# Design review: a minibinder against a DUF370 domain-containing protein from Chloroflexota

The target is a DUF370 domain-containing protein from Chloroflexota; the binder is a minibinder of 86 residues.

Target sequence: MTRHITITPGGIIDRERIVAVMSMRSKPVQRFIGALGAERIIDMTYGYARETAILLDNGFVAITRLSVDDLTELLESTVIPEVVLNDRSTWD

Starting binder, the first baseline: MSEELLKILEKKIEETGNPQVGLFEFYLEMKERLREKGKSYKQQIRFLRKAWKIQMEAKEEIEKDPDAIKITAKKMIKLYEEIMNE

Here is the predicted structure of the unmutated complex.
Amino acid sequence: MTRHITITPGGIIDRERIVAVMSMRSKPVQRFIGALGAERIIDMTYGYARETAILLDNGFVAITRLSVDDLTELLESTVIPEVVLNDRSTWD
Amino acid sequence: MSEELLKILEKKIEETGNPQVGLFEFYLEMKERLREKGKSYKQQIRFLRKAWKIQMEAKEEIEKDPDAIKITAKKMIKLYEEIMNE
């Protein structure tokens, strides 16, 4: 069973290192991301819209073009127990 | 000691200028302490996931009440101590 999830071509994340998934449509999430600092941000959007932020176990945040729904579906297809999927209303 | 850890929280809040980011940096520090004490990767990630949930459950209270962040951090400290005793 593969531990890694391909987010975009060339963008792979170890699903066991995911702490939380956050919607970039949330203003509190945007403020939190902005306050963290650029050195903690891994921009994986490749010029597309910033839809979802993935919090990793090392304190880095990967920003992706996937919607929360698409990412949730991808994660569920690979069976990820105990990952707290941040629903769209958290930090709305 | 809980008092020692709360001083770390205060320092993180001061350094970041943001209570949510300071709390985040705080429980990242607690995770590193678990690693340094030989706790497994599964214990470390379980701590982080639960600490994140604790933060999200309190996010509105933290913005409204300065004392709420200490209450929230104490929940994380209790979790940290439970895992340290495993």

Every structure and every binding outcome described here was computed, not measured at the bench.

1. The F24I, R49T double mutant was predicted to bind the target far less avidly than the baseline, which therefore stayed in place. Both positions belong to the binder. F24, on helix 2, packed against F32, L36, L55 and G59 of the target; R49, on helix 3, hydrogen-bonded to the backbone of target I18 and lay against V19 and V83. With both mutations in place the model no longer settled on a reliable placement, so no new contacts can be read. Isoleucine is smaller than phenylalanine and lacks its ring, and threonine is much shorter than arginine, so both mutations probably cost contact. The pair cannot say which mattered more.

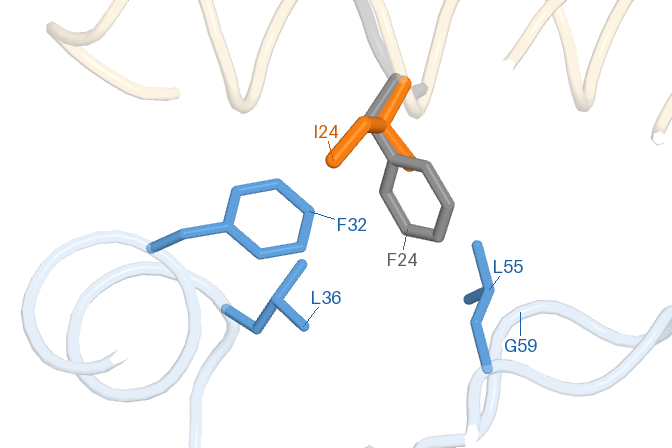
F24I in close-up, old side chain gray, new one orange and target residues F32, L36, L55 and G59 blue, with the mutant laid onto the earlier design's pose. These views use one predicted model apiece and draw its polar contacts as dashes; only those that persist from model to model count as bonds in the text.

2. The Q20F, R49L variant looked like a much worse binder than the baseline in the prediction, and it was not kept. Q20, on the binder's helix 2, only grazed target F32, while R49 on helix 3 held the backbone of I18 and packed on V19 and V83. The mutant gave no dependable interface to set beside the old one. Leucine can still offer a greasy surface to the valines, but it cannot hydrogen-bond through its side chain, which is a likely part of the loss. What the added ring at position 20 did is not separable here.

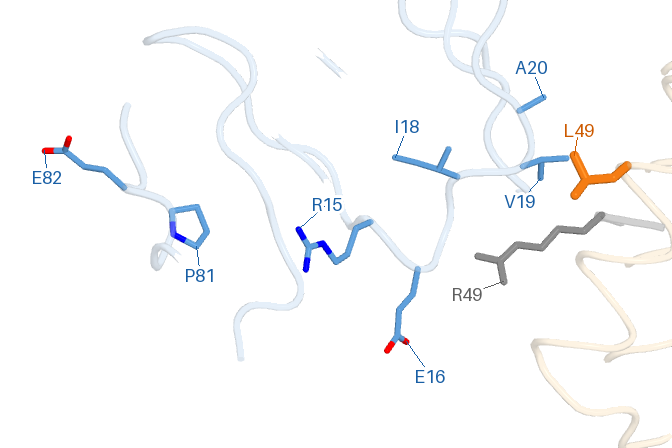
R49L in close-up, with target residues R15, E16, I18, V19, A20, P81 and E82.

3. When introduced into this binder together, R49D and M56L were predicted to impair binding to the target severely, so the baseline was unchanged. R49 again started with its hydrogen bond to the backbone of I18 and its packing on V19 and V83. M56, further along helix 3, lay against target T90 and W91. No trustworthy pose came back for the mutant. Aspartate is short and negative where arginine was long and positive, and the target has an acid, E82, close by, so repulsion is a reasonable suspicion. M56L is a milder swap between two nonpolar side chains, but its share remains unknown.

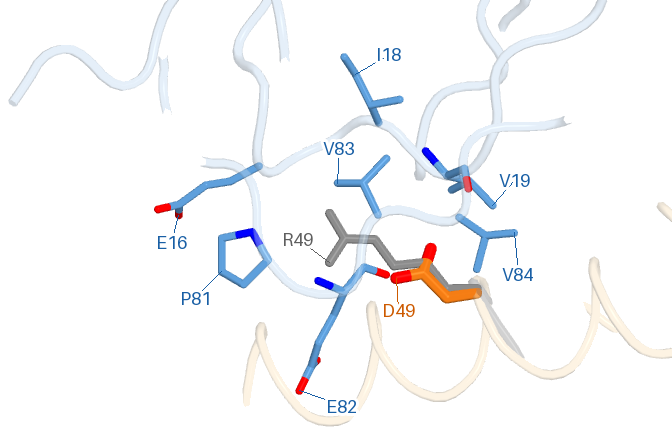
R49D in close-up, with target residues E16, I18, V19, P81, E82, V83 and V84, the mutant laid onto the earlier design's pose.

4. The computed binding call for K31G against the target was a large loss, and the mutation was dropped. K31 sits on the binder's helix 2, where its side chain hydrogen-bonded to the backbone of target D57. This mutant carried a single change, so the result belongs to position 31 alone. The model could not place the mutant with confidence. Glycine has no side chain with which to make that hydrogen bond, and it also tends to loosen a helix; either effect could contribute.

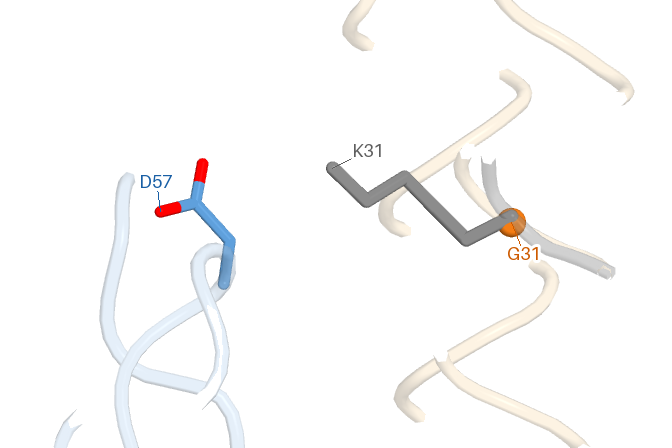
K31G in close-up, with target residue D57, the mutant laid onto the earlier design's pose.

5. The N18Y, K31N change was predicted to hurt binding badly, and the baseline carried on as before. N18 lies in the loop just ahead of helix 2 and made only a glancing contact with target A35. K31 supplied the hydrogen bond to the backbone of D57. Once more the interface was not predicted clearly enough to compare contacts. Asparagine is polar, but it is shorter than lysine and uncharged, so it may not reach D57 as lysine did. Whether the bulky tyrosine at position 18 also did harm cannot be told from this pair.

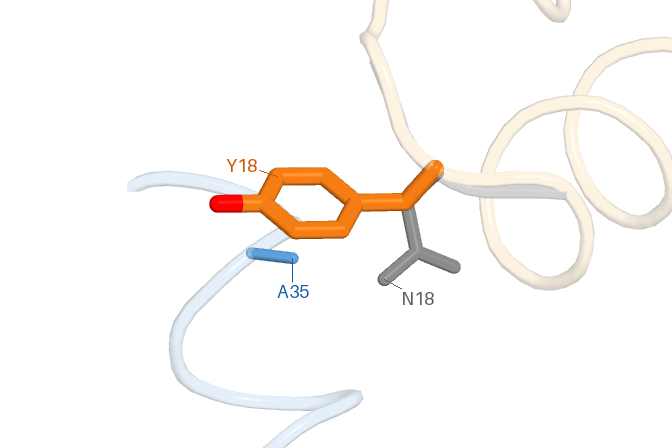
N18Y in close-up, with target residue A35, the mutant laid onto the earlier design's pose.

6. Predicted binding with F24P worsened by a wide margin, leaving the baseline as it was. F24 was the aromatic residue on the binder's helix 2 that packed on F32, L36, L55 and G59 of the target. Here it was changed alone, and the modelled complex lost its reliable placement. Proline is a poor fit within a helix and also takes away the aromatic ring. The likeliest reading is that helix 2 was disturbed along with the contact, though the prediction does not separate the two.

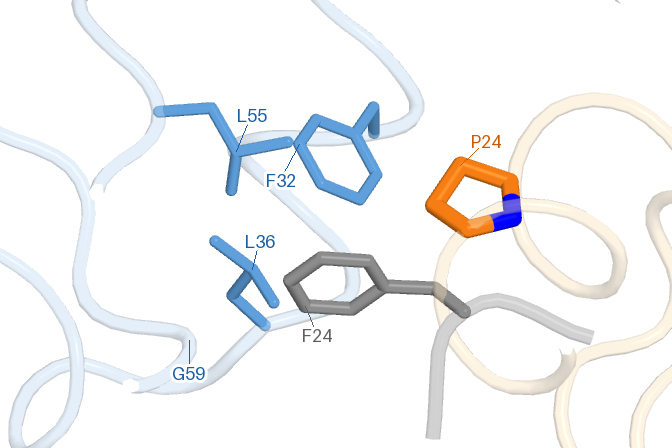
F24P in close-up, with target residues F32, L36, L55 and G59.

7. The L28E mutant was expected to bind the target far less avidly than the baseline, and it was set aside. L28 sits on helix 2 of the binder, between F24 and K31 in sequence, and packed on target G59. This too was a lone mutation, so the loss can be assigned to it, even though no confident new interface was available to inspect. Leucine gives a nonpolar surface that suits a close approach to glycine. Glutamate puts a negative charge there instead, and the cost of burying that charge probably explains the result.

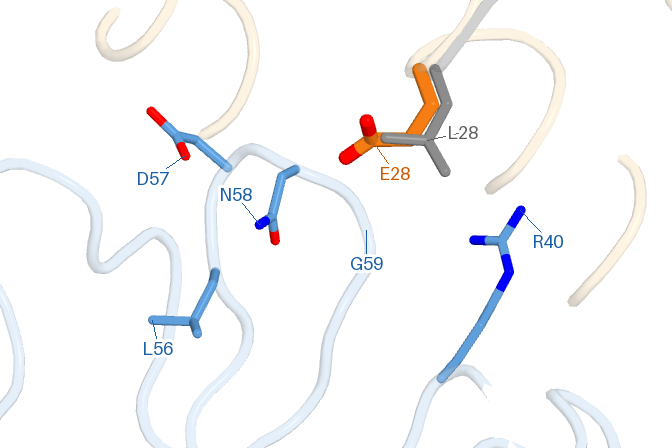
L28E in close-up, with target residues R40, L56, D57, N58 and G59.

8. The K31L, R49L variant looked like a far worse binder than the baseline by prediction, and nothing was carried forward. Both original residues used long, positive side chains to hydrogen-bond to the target's backbone: K31 on helix 2 at D57, and R49 on helix 3 at I18. Leucine can do neither. The model again failed to commit to a placement, so the loss of both hydrogen bonds is an inference from the chemistry and not something seen in a new pose. The two positions changed together, and the damage cannot be divided between them.

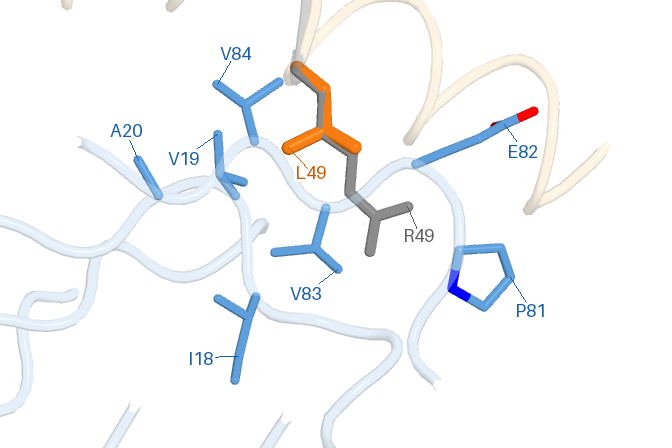
R49L in close-up, with target residues I18, V19, A20, P81, E82, V83 and V84, the mutant laid onto the earlier design's pose.

9. When introduced into this binder, the Y41K and W52I mutations were predicted to impair binding to the target heavily, and the baseline stood. Both residues are on helix 3. Y41 packed on target E16 and R17 and hydrogen-bonded to the backbone of E16 and to D57; W52 covered V19, A20, M22, L55 and W91. No interface could be read for the mutant. Isoleucine is much smaller than tryptophan and would probably leave part of that broad nonpolar surface uncovered. Lysine might have been drawn to the acids E16 and D57, but it would also sit near R17, and its own effect is hidden.

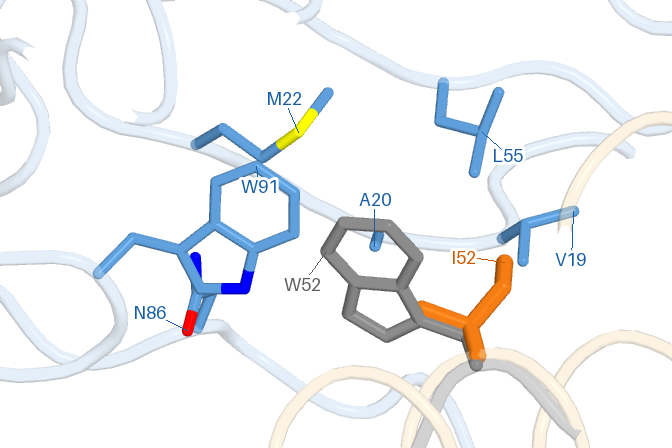
W52I in close-up, with target residues V19, A20, M22, L55, N86 and W91, the mutant laid onto the earlier design's pose.

10. The predicted binding call for E60D against the target was a large gain, and this mutant became the new baseline. E60 is near the end of the binder's helix 3 and had no steady contact with the target; neither did D60. The mutation keeps the negative charge and shortens the side chain slightly. The one contact gained was elsewhere, where Q20 on helix 2 now packed on target W91. That seems too little to account for so large a change, and the contacts do not otherwise explain it.

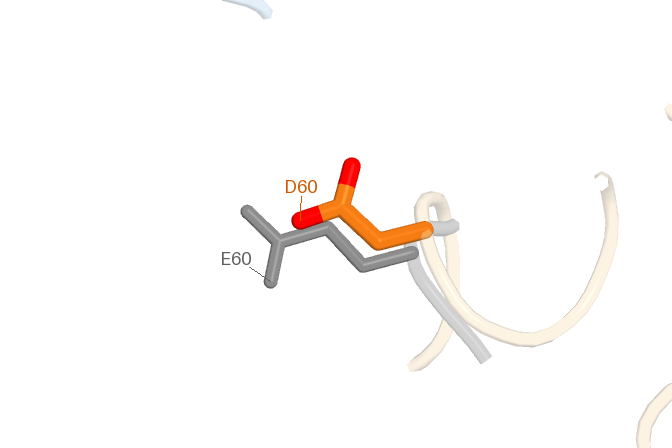
E60D in close-up; no target residue is close enough to be drawn.

11. The F24W, Y41H change, made on the E60D baseline, was predicted to help binding plainly, and both mutations were carried forward. On helix 2, F24 had packed on F32, L36, L55 and G59; W24 kept F32, L55 and G59, gave up L36 and added V19. On helix 3, Y41 had touched E16 and hydrogen-bonded to its backbone and to D57. H41 kept the packing and the D57 hydrogen bond but lost the one to the E16 backbone. The larger aromatic surface of tryptophan may have helped, but the histidine came with it, so neither can be credited alone.

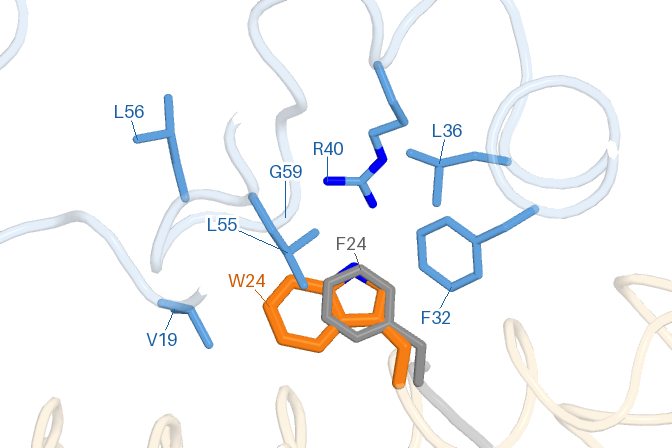
F24W in close-up, with target residues V19, F32, L36, R40, L55, L56 and G59.

12. Predicted binding with K31A and K53A worsened greatly, and the baseline with W24, H41 and D60 was retained. K31 still hydrogen-bonded to the backbone of D57 from helix 2. K53, on helix 3, sat at the edge of the interface, just brushing target E82 and D87. The mutant yielded no dependable pose. Alanine cannot make the K31 hydrogen bond, and at position 53 it removes a positive charge that suited two nearby acids. Either loss is plausible as a cause, and the pair does not rank them.

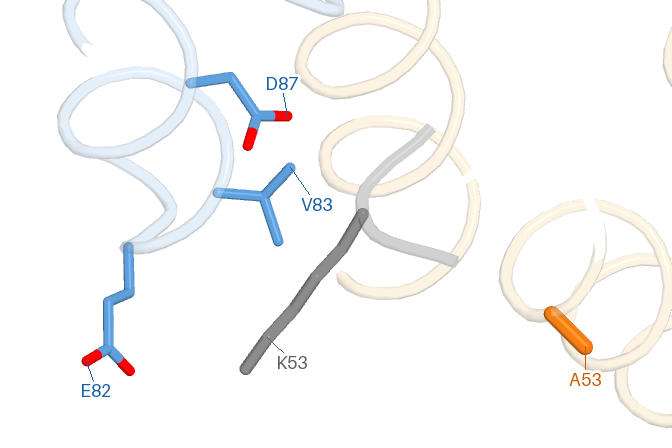
K53A in close-up, with target residues E82, V83 and D87, the mutant laid onto the earlier design's pose.

13. The K64N mutant was predicted to bind the target about as the baseline does, so the baseline was not replaced. K64 is in the loop after helix 3 and had no steady contact with the target, and N64 had none either. The mutation removes a positive charge, but at a place where the target is not within reach. The only contact lost was remote, between V21 on helix 2 and target L36. The flat result fits a position outside the interface.

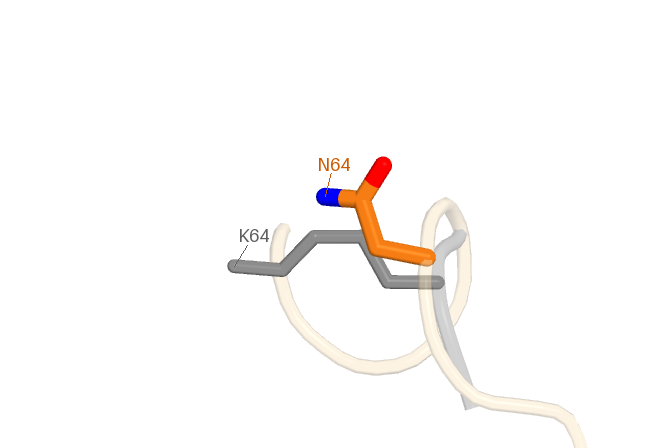
K64N in close-up; no target residue is close enough to be drawn.

14. The Q20Y, M56T variant looked like a worse binder than the baseline in the model, and it was not adopted. Q20 had packed on target F32 and W91; Y20 kept only F32. On helix 3, M56 had packed on W91, and T56 had no steady contact. Two polar contacts appeared elsewhere, a hydrogen bond from H41 to the backbone of E16 and a salt bridge from E63 to target R31, yet the prediction still fell. Reduced cover over W91 is the likeliest reason, since both mutations gave up contact with it.

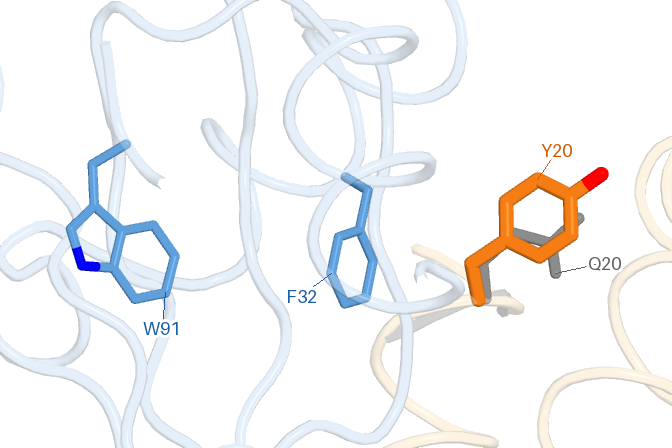
Q20Y in close-up, with target residues F32 and W91.

15. When introduced into this binder, Q20V and W24L were predicted to impair binding to the target, and the baseline held its place. V20 merely skimmed F32 and no longer touched W91. L24 kept F32 and L55 but lost V19 and G59, and K59 on helix 3 also let go of W91. The same two gains appeared as in the previous mutant, H41 to the E16 backbone and E63 to R31, again without rescuing the result. Both new side chains are smaller than the old ones, so lost nonpolar contact is a fair inference, shared between the two positions.

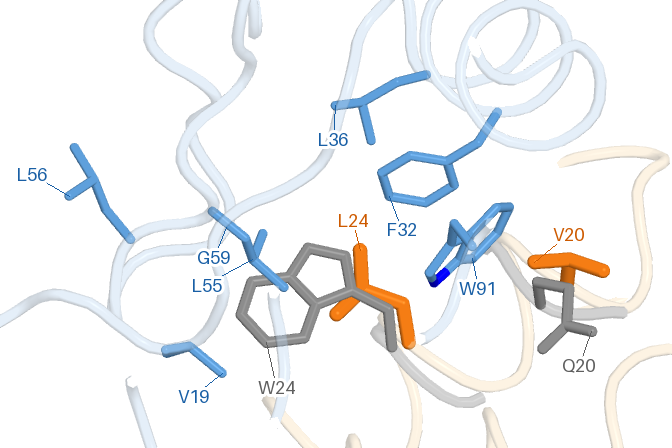
W24L and Q20V in close-up, with target residues V19, F32, L36, L55, L56, G59 and W91.

16. The predicted binding call for R49Y with W52L was a large loss, and the baseline was kept. R49 had hydrogen-bonded to the backbone of R15 and I18 and packed on V19 and P81; Y49 instead packed on V83 and D87 and hydrogen-bonded to D87. W52 had covered V19, A20, M22 and L55; L52 touched F32, L55 and W91. The whole binder shifted on the target, and N18, Q20 and V21 lost contacts with A35 and F32. Tyrosine lacks arginine's charge and leucine is smaller than tryptophan, so the original anchoring was probably weakened, by shares unknown.

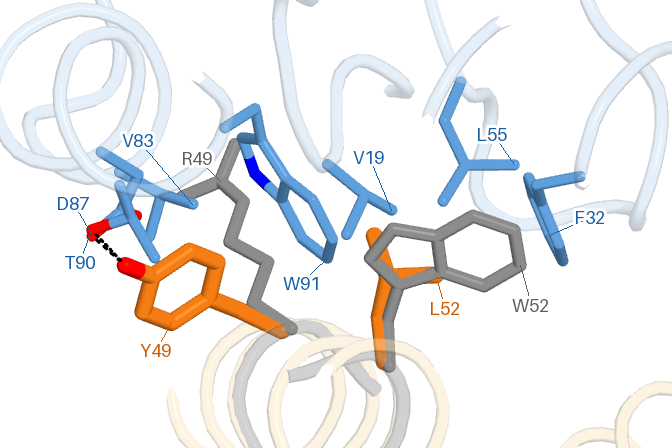
R49Y and W52L in close-up, with target residues V19, F32, L55, V83, D87, T90 and W91, the old binder laid onto the new pose.

17. The N18Y change, now made alone, was predicted to be neutral for binding, and the baseline was left as it was. N18 had packed on target A35; Y18 also reached R31 and F32. R49 gained contact with E82, and W52 with F32. The larger aromatic side chain therefore found more surface without a predicted benefit, and the contacts do not show why. The result also makes N18Y a less likely culprit in the earlier pair with K31N, although that pair was made on a different baseline.

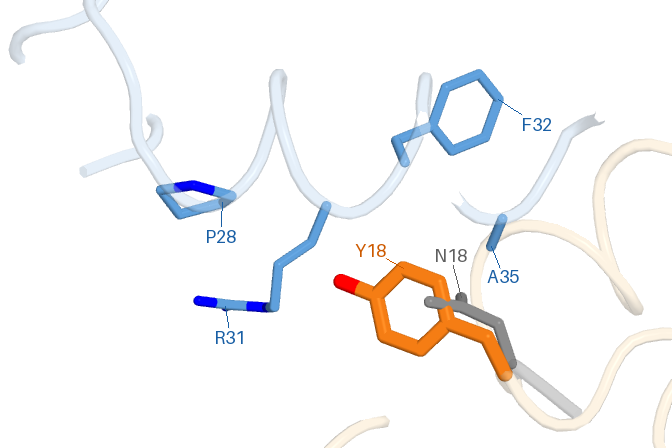
N18Y in close-up, with target residues P28, R31, F32 and A35.

The best design overall was the one carrying F24W, Y41H and E60D, predicted to bind far better than the starting binder.

Final binder sequence: MSEELLKILEKKIEETGNPQVGLWEFYLEMKERLREKGKSHKQQIRFLRKAWKIQMEAKDEIEKDPDAIKITAKKMIKLYEEIMNE

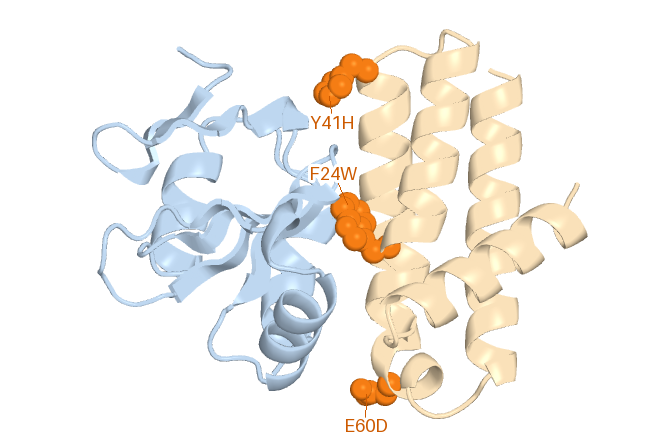
The whole final complex, target pale blue and binder pale orange, with the side chains that differ from the start as orange spheres.

What this target wants, as far as the predictions go, is a nonpolar face on two helices, framed by a few well-placed polar side chains. On helix 2, position 24 favors a large aromatic residue against F32, L55 and G59: proline alone was costly, isoleucine and leucine appeared only in losing pairs, and tryptophan appeared in a winning one. Position 28 favors a nonpolar side chain beside G59 and should not carry an acid. Position 31 favors lysine, for its hydrogen bond to the backbone of D57; glycine failed alone, and asparagine, leucine and alanine failed in company.

On helix 3, the predictions favor keeping arginine at 49 and tryptophan at 52. Every replacement tried at either position lost, though always alongside another mutation, so the advice is strong but not proven position by position. Position 41 accepted histidine in a winning pair, which kept the hydrogen bond to D57. Contact with W91 from positions 20 and 56 seems worth preserving, with the same caution about paired mutations.

Away from the contacts, K64N changed little, while E60D gave a large predicted gain that the interface does not explain. That gain is worth keeping, but not worth turning into a rule. Nor should added contacts be taken as a gain in themselves: N18Y made more of them and was predicted to do no better.